The starting design was a helical minibinder of 75 residues, modelled with its first and fourth helices lying against a sunflower (Helianthus annuus) protein of the tetratricopeptide-like helical domain superfamily. All structures and binding changes described here were computed, and none was measured.

Target sequence: MQMKPNDYKMVVSECSMALQVQPGYVRALLRRARAFEAVGKYEMVMLDVQTLLAADPSHRDALEIARRLRGPIIGARQEAQQDLQGS

Starting binder sequence: SLEEIIRRQAEIFLAIMDLPPSFAPGLEEIFRKHAGRPLSEEETRREFDKVGPSEEALEVFEESLRVFEPLVAAQ

Folding the sequences together gives this model.
Amino acid sequence: MQMKPNDYKMVVSECSMALQVQPGYVRALLRRARAFEAVGKYEMVMLDVQTLLAADPSHRDALEIARRLRGPIIGARQEAQQDLQGS
Amino acid sequence: SLEEIIRRQAEIFLAIMDLPPSFAPGLEEIFRKHAGRPLSEEETRREFDKVGPSEEALEVFEESLRVFEPLVAAQ
């Protein structure tokens, strides 16, 4: 599932509006988390998945997204370390 | 509430690392200490070494601390 920058912004905006009305709306949280994941905004994914799991602790799709965060978090930190070394 | 934030931090960390819930109390205590007075990286490592499973888990744990800081500060 490939998302363009404009597609991501539209999904996030729609979900964010729904969440202003209903902060625990599980489907909106899941959609927004997937949009953030598609564009590599893993901090935002973590926050949305946490809110979703607080509302529905056994949600299978949310747990799967959470487990997928491990690799990107570690990988991004390793890339930052390589950039700082400059070699 | 602060206790809800702490429980949620532990829950998302356990989900990311696929760890059993038996880790939750020790992790929650570290999150609670950090919320009261932010721990340095060295203090966080020392506290995590007492309860945590691995170096990779520490990296994810530190990211969770950073991500949740605004929510904790709002308390």

On binder helix 1, Arg8, Ile12 and Ile16 covered a target surface that included Met46, Gln50, Ala54 and Ala66, while Met17 and the loop residue Asp18 met target Arg70 and Arg67, respectively. Helix 4 placed Val60 against target Ile73, and Val67 and Phe68 against target Met46 and Leu47. It also formed salt bridges with target Arg77 and Glu43. Each candidate was made from, and compared with, the best design at that point, called the parent.

The first candidate carried p.Glu63Ile in helix 4, where the glutamate touched target Ile73 and paired with Arg77 but lay near the negatively charged Glu43. It was predicted to bind more tightly and became the parent. The binder shifted, with Ile63 settling against target Met46, Leu47 and Gln50, Ile12 moving onto target Leu53 and Ala54, and Arg8 reaching target Pro57. Exchanging a charge repulsion for hydrophobic packing probably outweighed the lost salt bridge.

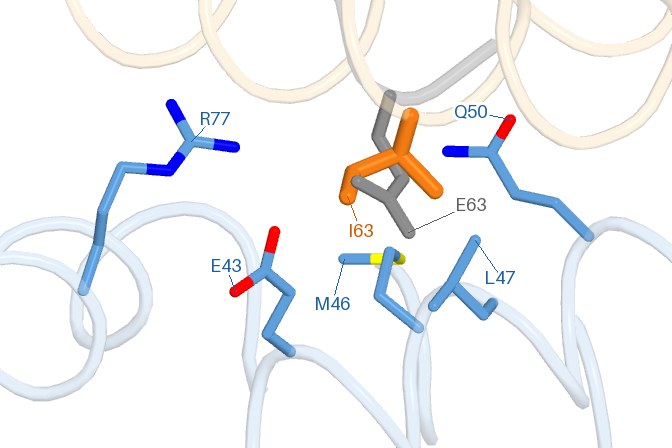
p.Glu63Ile with the old binder laid onto the new pose, showing the old side chain in gray, the new one in orange, and target Glu43, Met46, Leu47, Gln50 and Arg77 in blue. Here and below, any dashes link polar atoms that lie close in one sampled model; the discussion ignores those that don't recur across predictions.

In helix 1, p.Ile16Lys replaced a residue that rested on target Gln50, Leu53 and Ala66 and hydrogen-bonded through its backbone to target Arg70. The candidate was predicted to bind far more weakly. It could not be placed reliably on the target, plausibly because a charged amine is costly to bury against leucine and alanine.

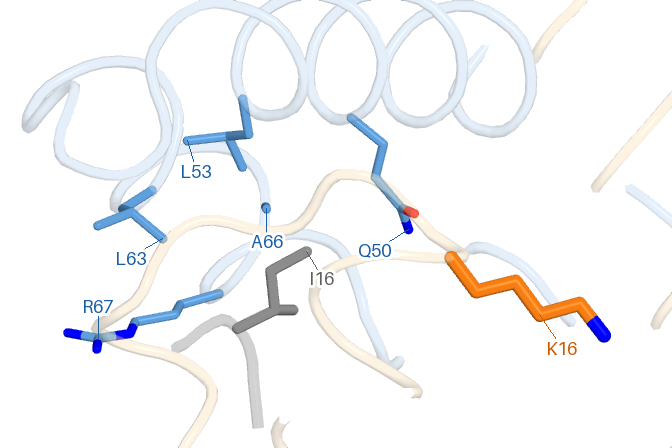
p.Ile16Lys superimposed on the parent's pose, with target Gln50, Leu53 and Ala66.

The mutation p.Ile16Gln put a neutral amide at the same site, among target Gln50, Leu53 and Ala66. Predicted binding was again much weaker, and no dependable pose emerged. Since glutamine carries no charge, the loss of a branched hydrophobic side chain seemed the likelier common cause.

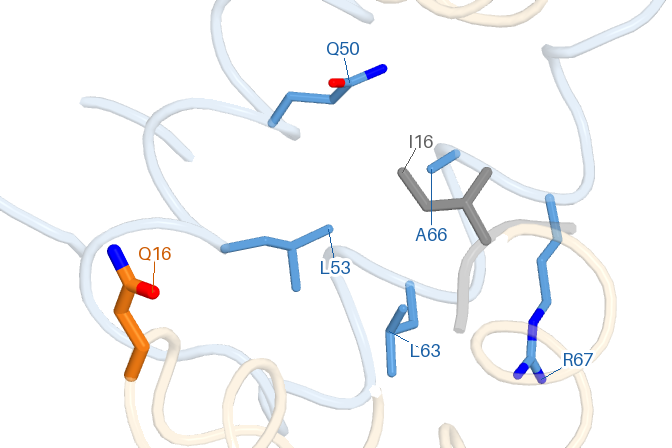
p.Ile16Gln overlaid on the parent's pose, beside target Gln50, Leu53 and Ala66.

One candidate combined p.Ala15Arg with p.Val60Ser. Binder Ala15 touched target Leu63 and made a backbone hydrogen bond to target Arg67, while the backbone of Val60 bonded to target Gln50. The pair was predicted to bind far more weakly. Its position on the target was uncertain, and this comparison could not separate the effect of a bulky charge at 15 from that of a small polar residue at 60.

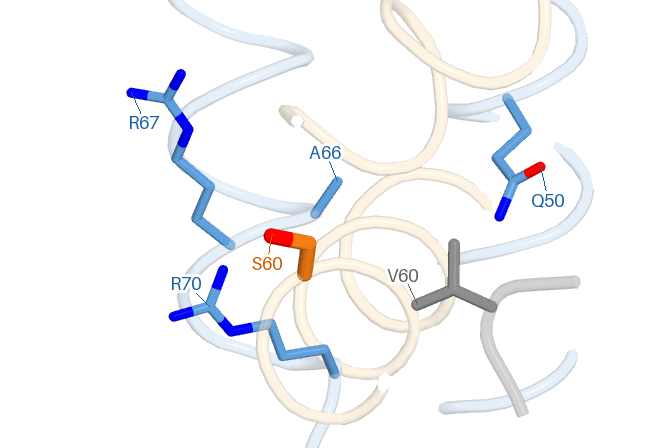
p.Val60Ser laid onto the parent's pose, with target Gln50, Ala66, Arg67 and Arg70.

Next, p.Arg37Asn changed a loop residue with no lasting target contact, and p.Val60Ile enlarged the valine whose backbone bonded to target Gln50. This candidate was predicted to bind more tightly, and both mutations were carried forward. Asn37 made no steady contact either, whereas Ile60 lay against target Met46 and Arg70. Binder Met17 gained a backbone hydrogen bond to target Arg70, Glu56 lost its salt bridge to that arginine, and Glu59 came near target Glu43. Added packing at position 60 was the more plausible cause, although neither mutation was tested alone.

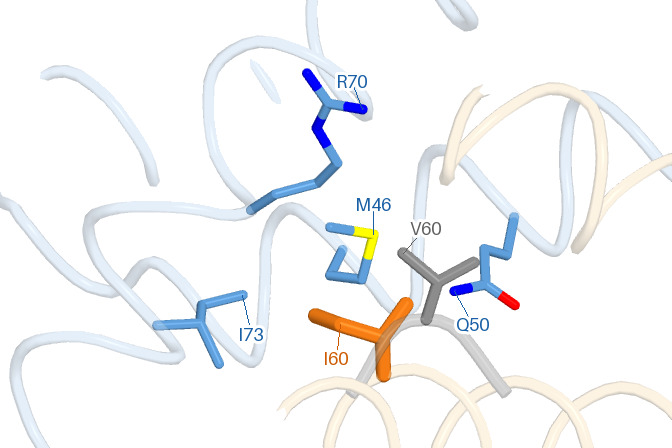
p.Val60Ile among target Met46, Gln50, Arg70 and Ile73.

The mutations p.Glu59Lys and p.Ser64Ala were made together in helix 4. Glu59 touched target Ile73 and formed a salt bridge with target Arg77 despite the nearby Glu43, and Ser64 hydrogen-bonded to target Gln50 through both side chain and backbone. Predicted binding was essentially unchanged, so the parent was kept. Lys59 touched only target Ile73, and Ala64 retained the backbone bond. Relief from repulsion may have offset the lost polar contacts.

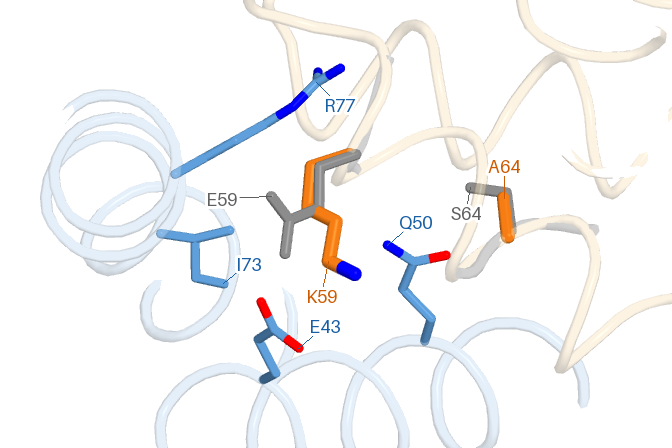
p.Glu59Lys and p.Ser64Ala, with target Glu43, Gln50, Ile73 and Arg77.

Binder Gln9, which only grazed target Ala54, was replaced in p.Gln9Arg. The candidate was predicted to bind far more weakly. Arg9 nevertheless formed a hydrogen bond to the backbone of target Gln50, so the contacts did not explain the loss.

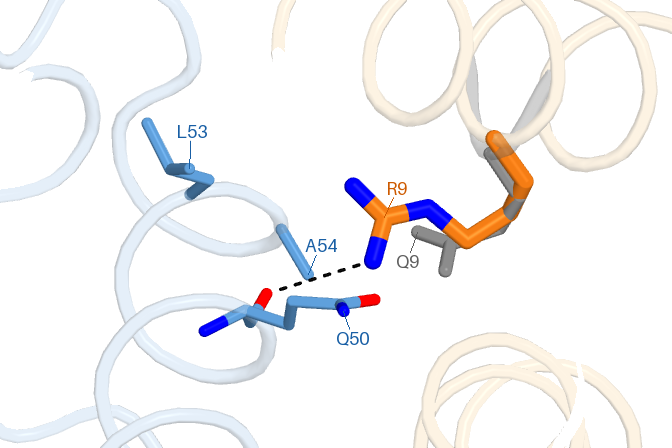
p.Gln9Arg near target Gln50, Leu53 and Ala54.

With p.Ile63Asn, a polar residue of similar size replaced the isoleucine seated on target Met46 and Leu47. Much weaker binding was predicted. Asn63 made only glancing contacts, and the binder shifted, losing the contact of Ile12 with target Ala54, of Ala15 with target Arg67 and of Glu59 with target Ile73. Together with the earlier glutamate, this suggested that a hydrophobic residue at 63 helped to position both helices.

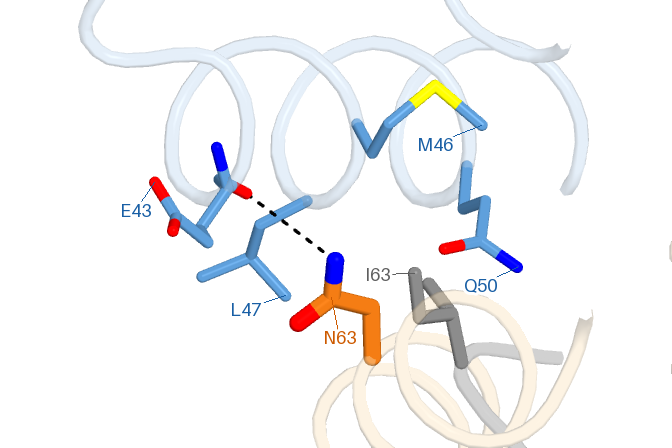
p.Ile63Asn facing target Glu43, Met46, Leu47 and Gln50.

Another candidate joined p.Gln9Leu, at the fringe of target Ala54, to p.Ile16Ala, which shortened the side chain lying among target Gln50, Leu53, Ala66 and Arg70. It was predicted to bind far more weakly and had no well-defined pose. Alanine would be expected to leave much of the isoleucine's space empty, but position 9 had also proved sensitive, and either mutation could have contributed.

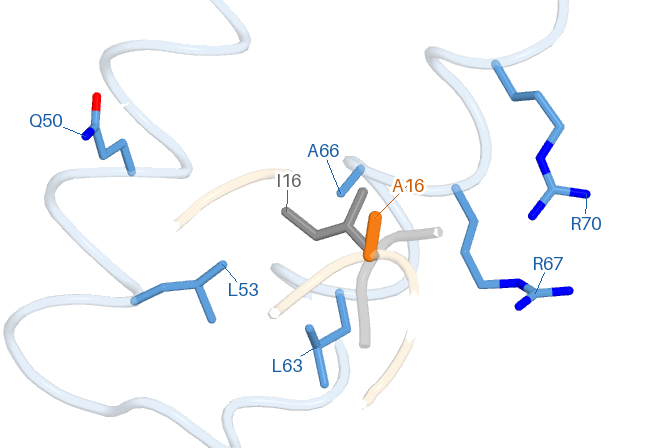
p.Ile16Ala with target Gln50, Leu53, Ala66 and Arg70.

Tested alone, p.Ser64Ala removed the hydroxyl that hydrogen-bonded to target Gln50. The candidate was predicted to bind about as tightly as the parent and was not adopted. The backbone bond to the glutamine persisted. The side-chain bond apparently added little, as is common when water can satisfy the same groups.

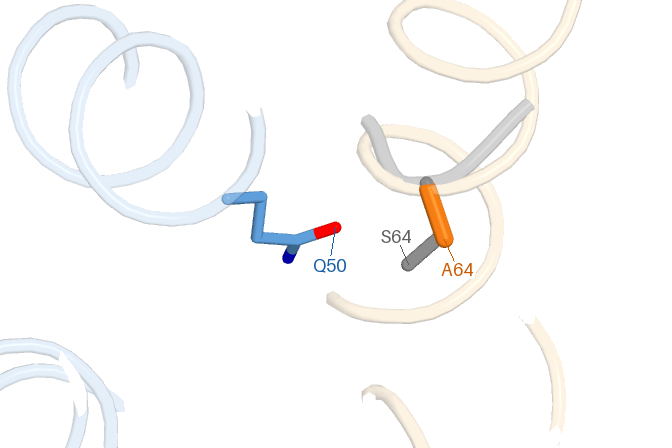
p.Ser64Ala beside target Gln50.

The single mutation p.Glu59Lys reversed the charge of the residue that touched target Ile73 and lay near both Glu43 and its salt-bridge partner, Arg77. Binding was predicted to be weaker. Lys59 paired with target Glu43 but now sat close to the positive Arg77, so the mutation seemed to trade one repulsion for another. The contacts did not clearly account for the same lysine having been tolerated alongside p.Ser64Ala.

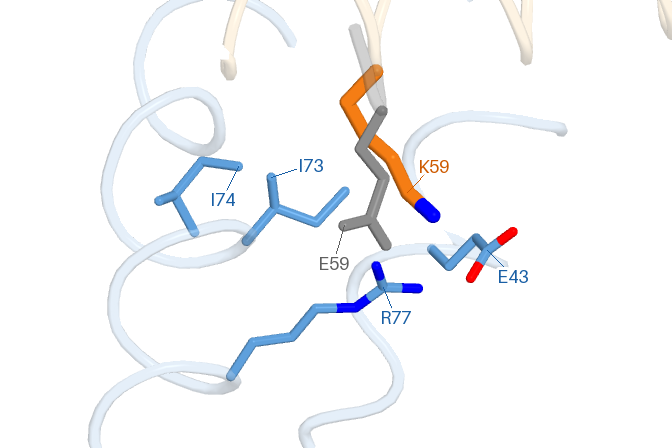
p.Glu59Lys with target Glu43, Ile73, Ile74 and Arg77.

Farther along helix 4, p.Val67Ile added a carbon to a side chain resting on target Gln50 and Thr51. This candidate was predicted to bind more weakly. Ile67 kept those contacts and also reached target Leu47, but binder Glu59 lost its salt bridge to target Arg77. The extra bulk may have disturbed the seating of the helix.

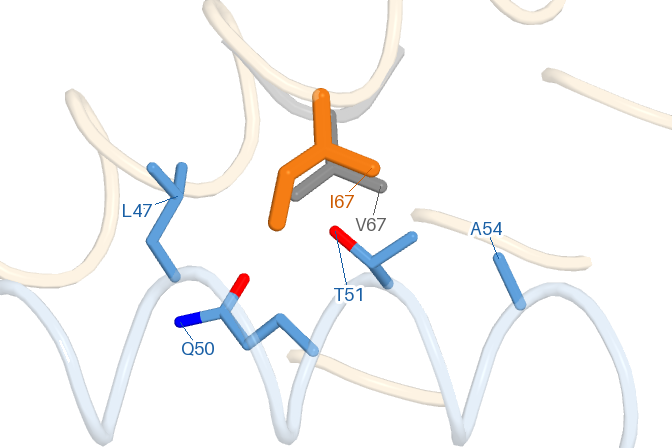
p.Val67Ile with target Leu47, Gln50, Thr51 and Ala54.

The mutation p.Ile16Glu introduced an acid where isoleucine contacted target Gln50, Leu53, Ala66 and Arg70. Far weaker binding was predicted, with no trustworthy placement of the binder. The nearby target arginines evidently did not compensate. Positive, neutral and negative polar residues had now fared alike, which pointed to a need for hydrophobic bulk at this site.

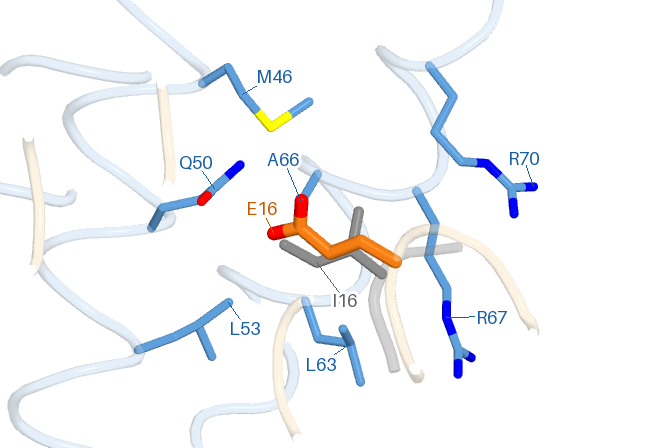
p.Ile16Glu superimposed on the parent's pose, with target Gln50, Leu53, Ala66, Arg67 and Arg70.

One helical turn earlier, p.Ile12Tyr put an aromatic ring in place of the isoleucine covering target Leu53 and Ala54. The candidate was predicted to bind more weakly. Tyr12 lay against target Pro57 instead, and binder Arg8 lost its contact with that proline, although binder Leu71 gained one with target Ala54. The ring probably fitted the original patch less well than a compact aliphatic side chain did.

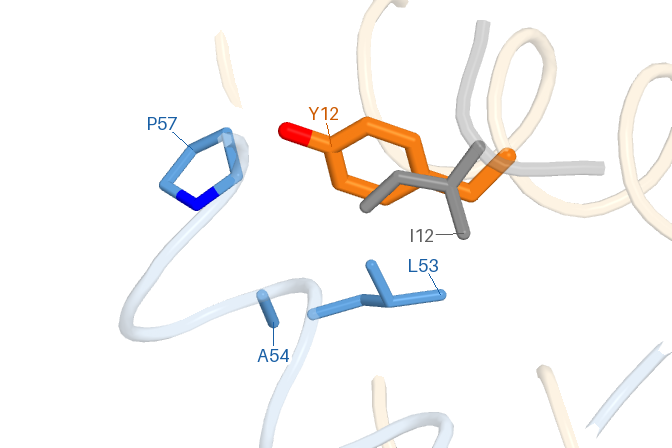
p.Ile12Tyr near target Leu53, Ala54 and Pro57.

In p.Ala15Leu, a larger hydrophobic residue replaced an alanine whose backbone hydrogen-bonded to target Arg67. Predicted binding stayed about the same, and the parent was retained. Leu15 preserved that bond and added no contact, suggesting that there was room for the side chain but little for it to grip.

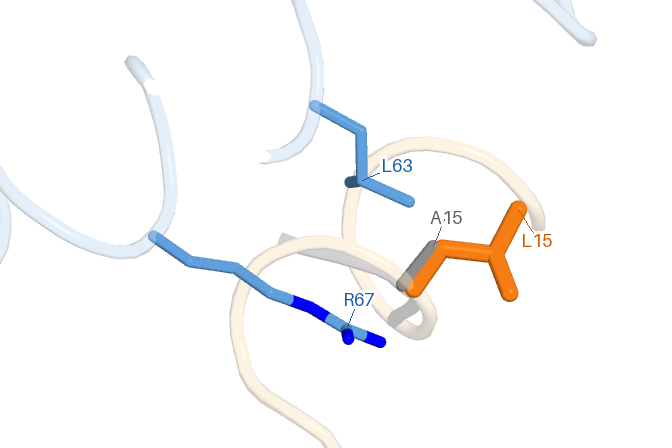
p.Ala15Leu with target Leu63 and Arg67.

The same alanine, with its backbone bond to target Arg67, was then changed by p.Ala15Arg alone. This candidate was predicted to bind more tightly and became the parent. Arg15 kept the bond, lay against target Leu63 and hydrogen-bonded to the backbone of target Pro57. Its length and polar tip probably allowed an interaction that neither alanine nor leucine could make. The result also cast suspicion on p.Val60Ser in the earlier double mutant, although that candidate had a different parent.

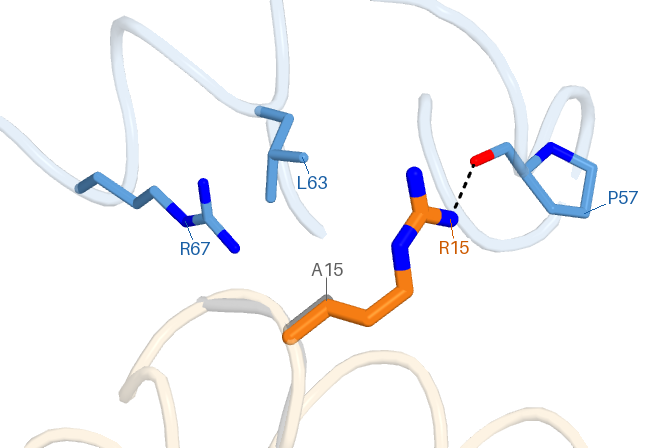
p.Ala15Arg with target Pro57, Leu63 and Arg67.

On this parent, p.Asp18Glu lengthened a loop residue that brushed target Arg67 and Arg70, while p.Val67Ala trimmed the binder valine on target Gln50 and Thr51. No appreciable change in binding was predicted, and neither mutation was kept. Glu18 formed salt bridges with both arginines, whereas Ala67 lost contact with target Thr51. A gain and a loss may have cancelled, or both effects may have been small.

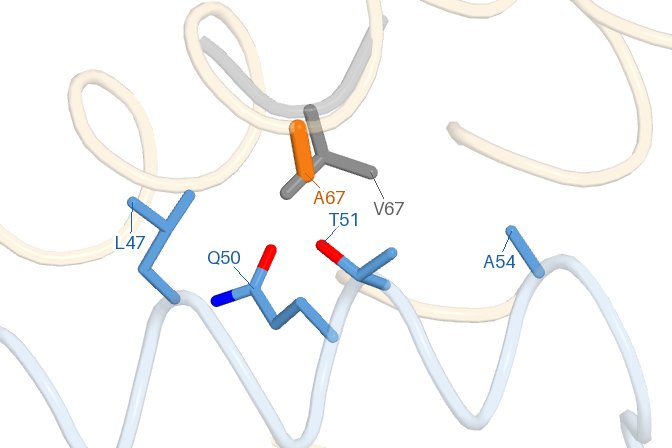
p.Val67Ala with target Leu47, Gln50, Thr51 and Ala54.

The mutation p.Asp18Glu was also paired with p.Arg66Glu. Both original residues made only light contact, Asp18 with target Arg67 and Arg70, and binder Arg66 with target Leu47. The candidate was predicted to bind far more weakly, and its pose was unresolved. Because Glu18 had been tolerated in the previous pairing, Glu66 was the likelier cause, perhaps through added negative charge on an already acidic helix near target Glu43. It was not tested alone, however.

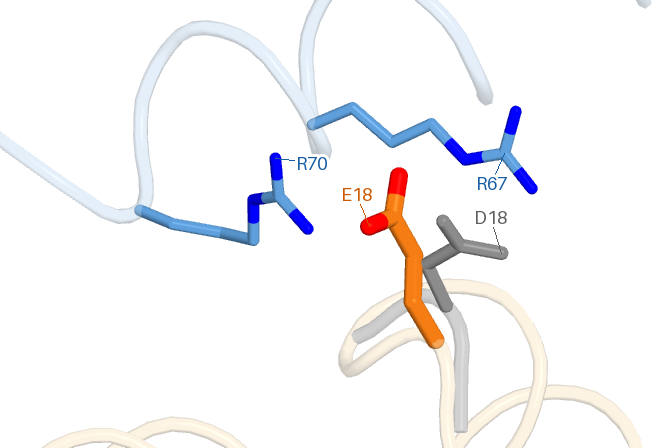
p.Asp18Glu overlaid on the parent's pose, with target Arg67 and Arg70.

The best design overall carried p.Ala15Arg, p.Arg37Asn, p.Val60Ile and p.Glu63Ile, and was predicted to bind far more tightly than the starting design. Its interface was modelled with confidence, with Ile60 now lying against target Met46 and Ile73.

Final binder sequence: SLEEIIRRQAEIFLRIMDLPPSFAPGLEEIFRKHAGNPLSEEETRREFDKVGPSEEALEIFEISLRVFEPLVAAQ

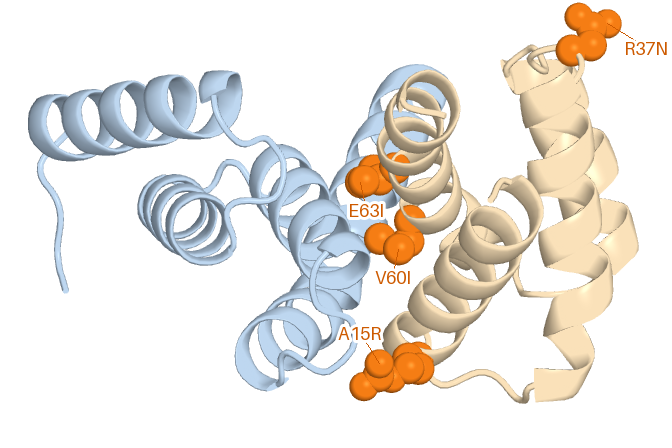
The whole final complex, with the target in pale blue, the binder in pale orange and the side chains that differ from the start as orange spheres.

Taken together, the predictions favored a binder that presented branched hydrophobic side chains from both helices. On helix 1, these were Ile12 on target Leu53 and Ala54, and Ile16 among target Gln50, Leu53, Ala66 and Arg70. On helix 4, they were Ile63 on target Met46 and Leu47, Val67 on target Gln50 and Thr51, and probably Ile60. Around this core, the predictions favored a long hydrogen-bond donor, arginine, at binder position 15 to reach the backbone of target Pro57. They also leaned toward keeping Glu59 opposite target Arg77, whereas binder position 64 accepted either serine or alanine.

The changes most clearly disfavored were polar or charged residues at binder positions 16 and 63, and arginine at 9. Extra bulk in the form of tyrosine at 12 or isoleucine at 67 also weakened predicted binding, and serine at 60 and glutamate at 66 were suspect on the evidence of paired mutations only. A new hydrogen bond or salt bridge did not by itself ensure tighter predicted binding, so the predictions favored securing the hydrophobic core first and adding polar contacts at its edge.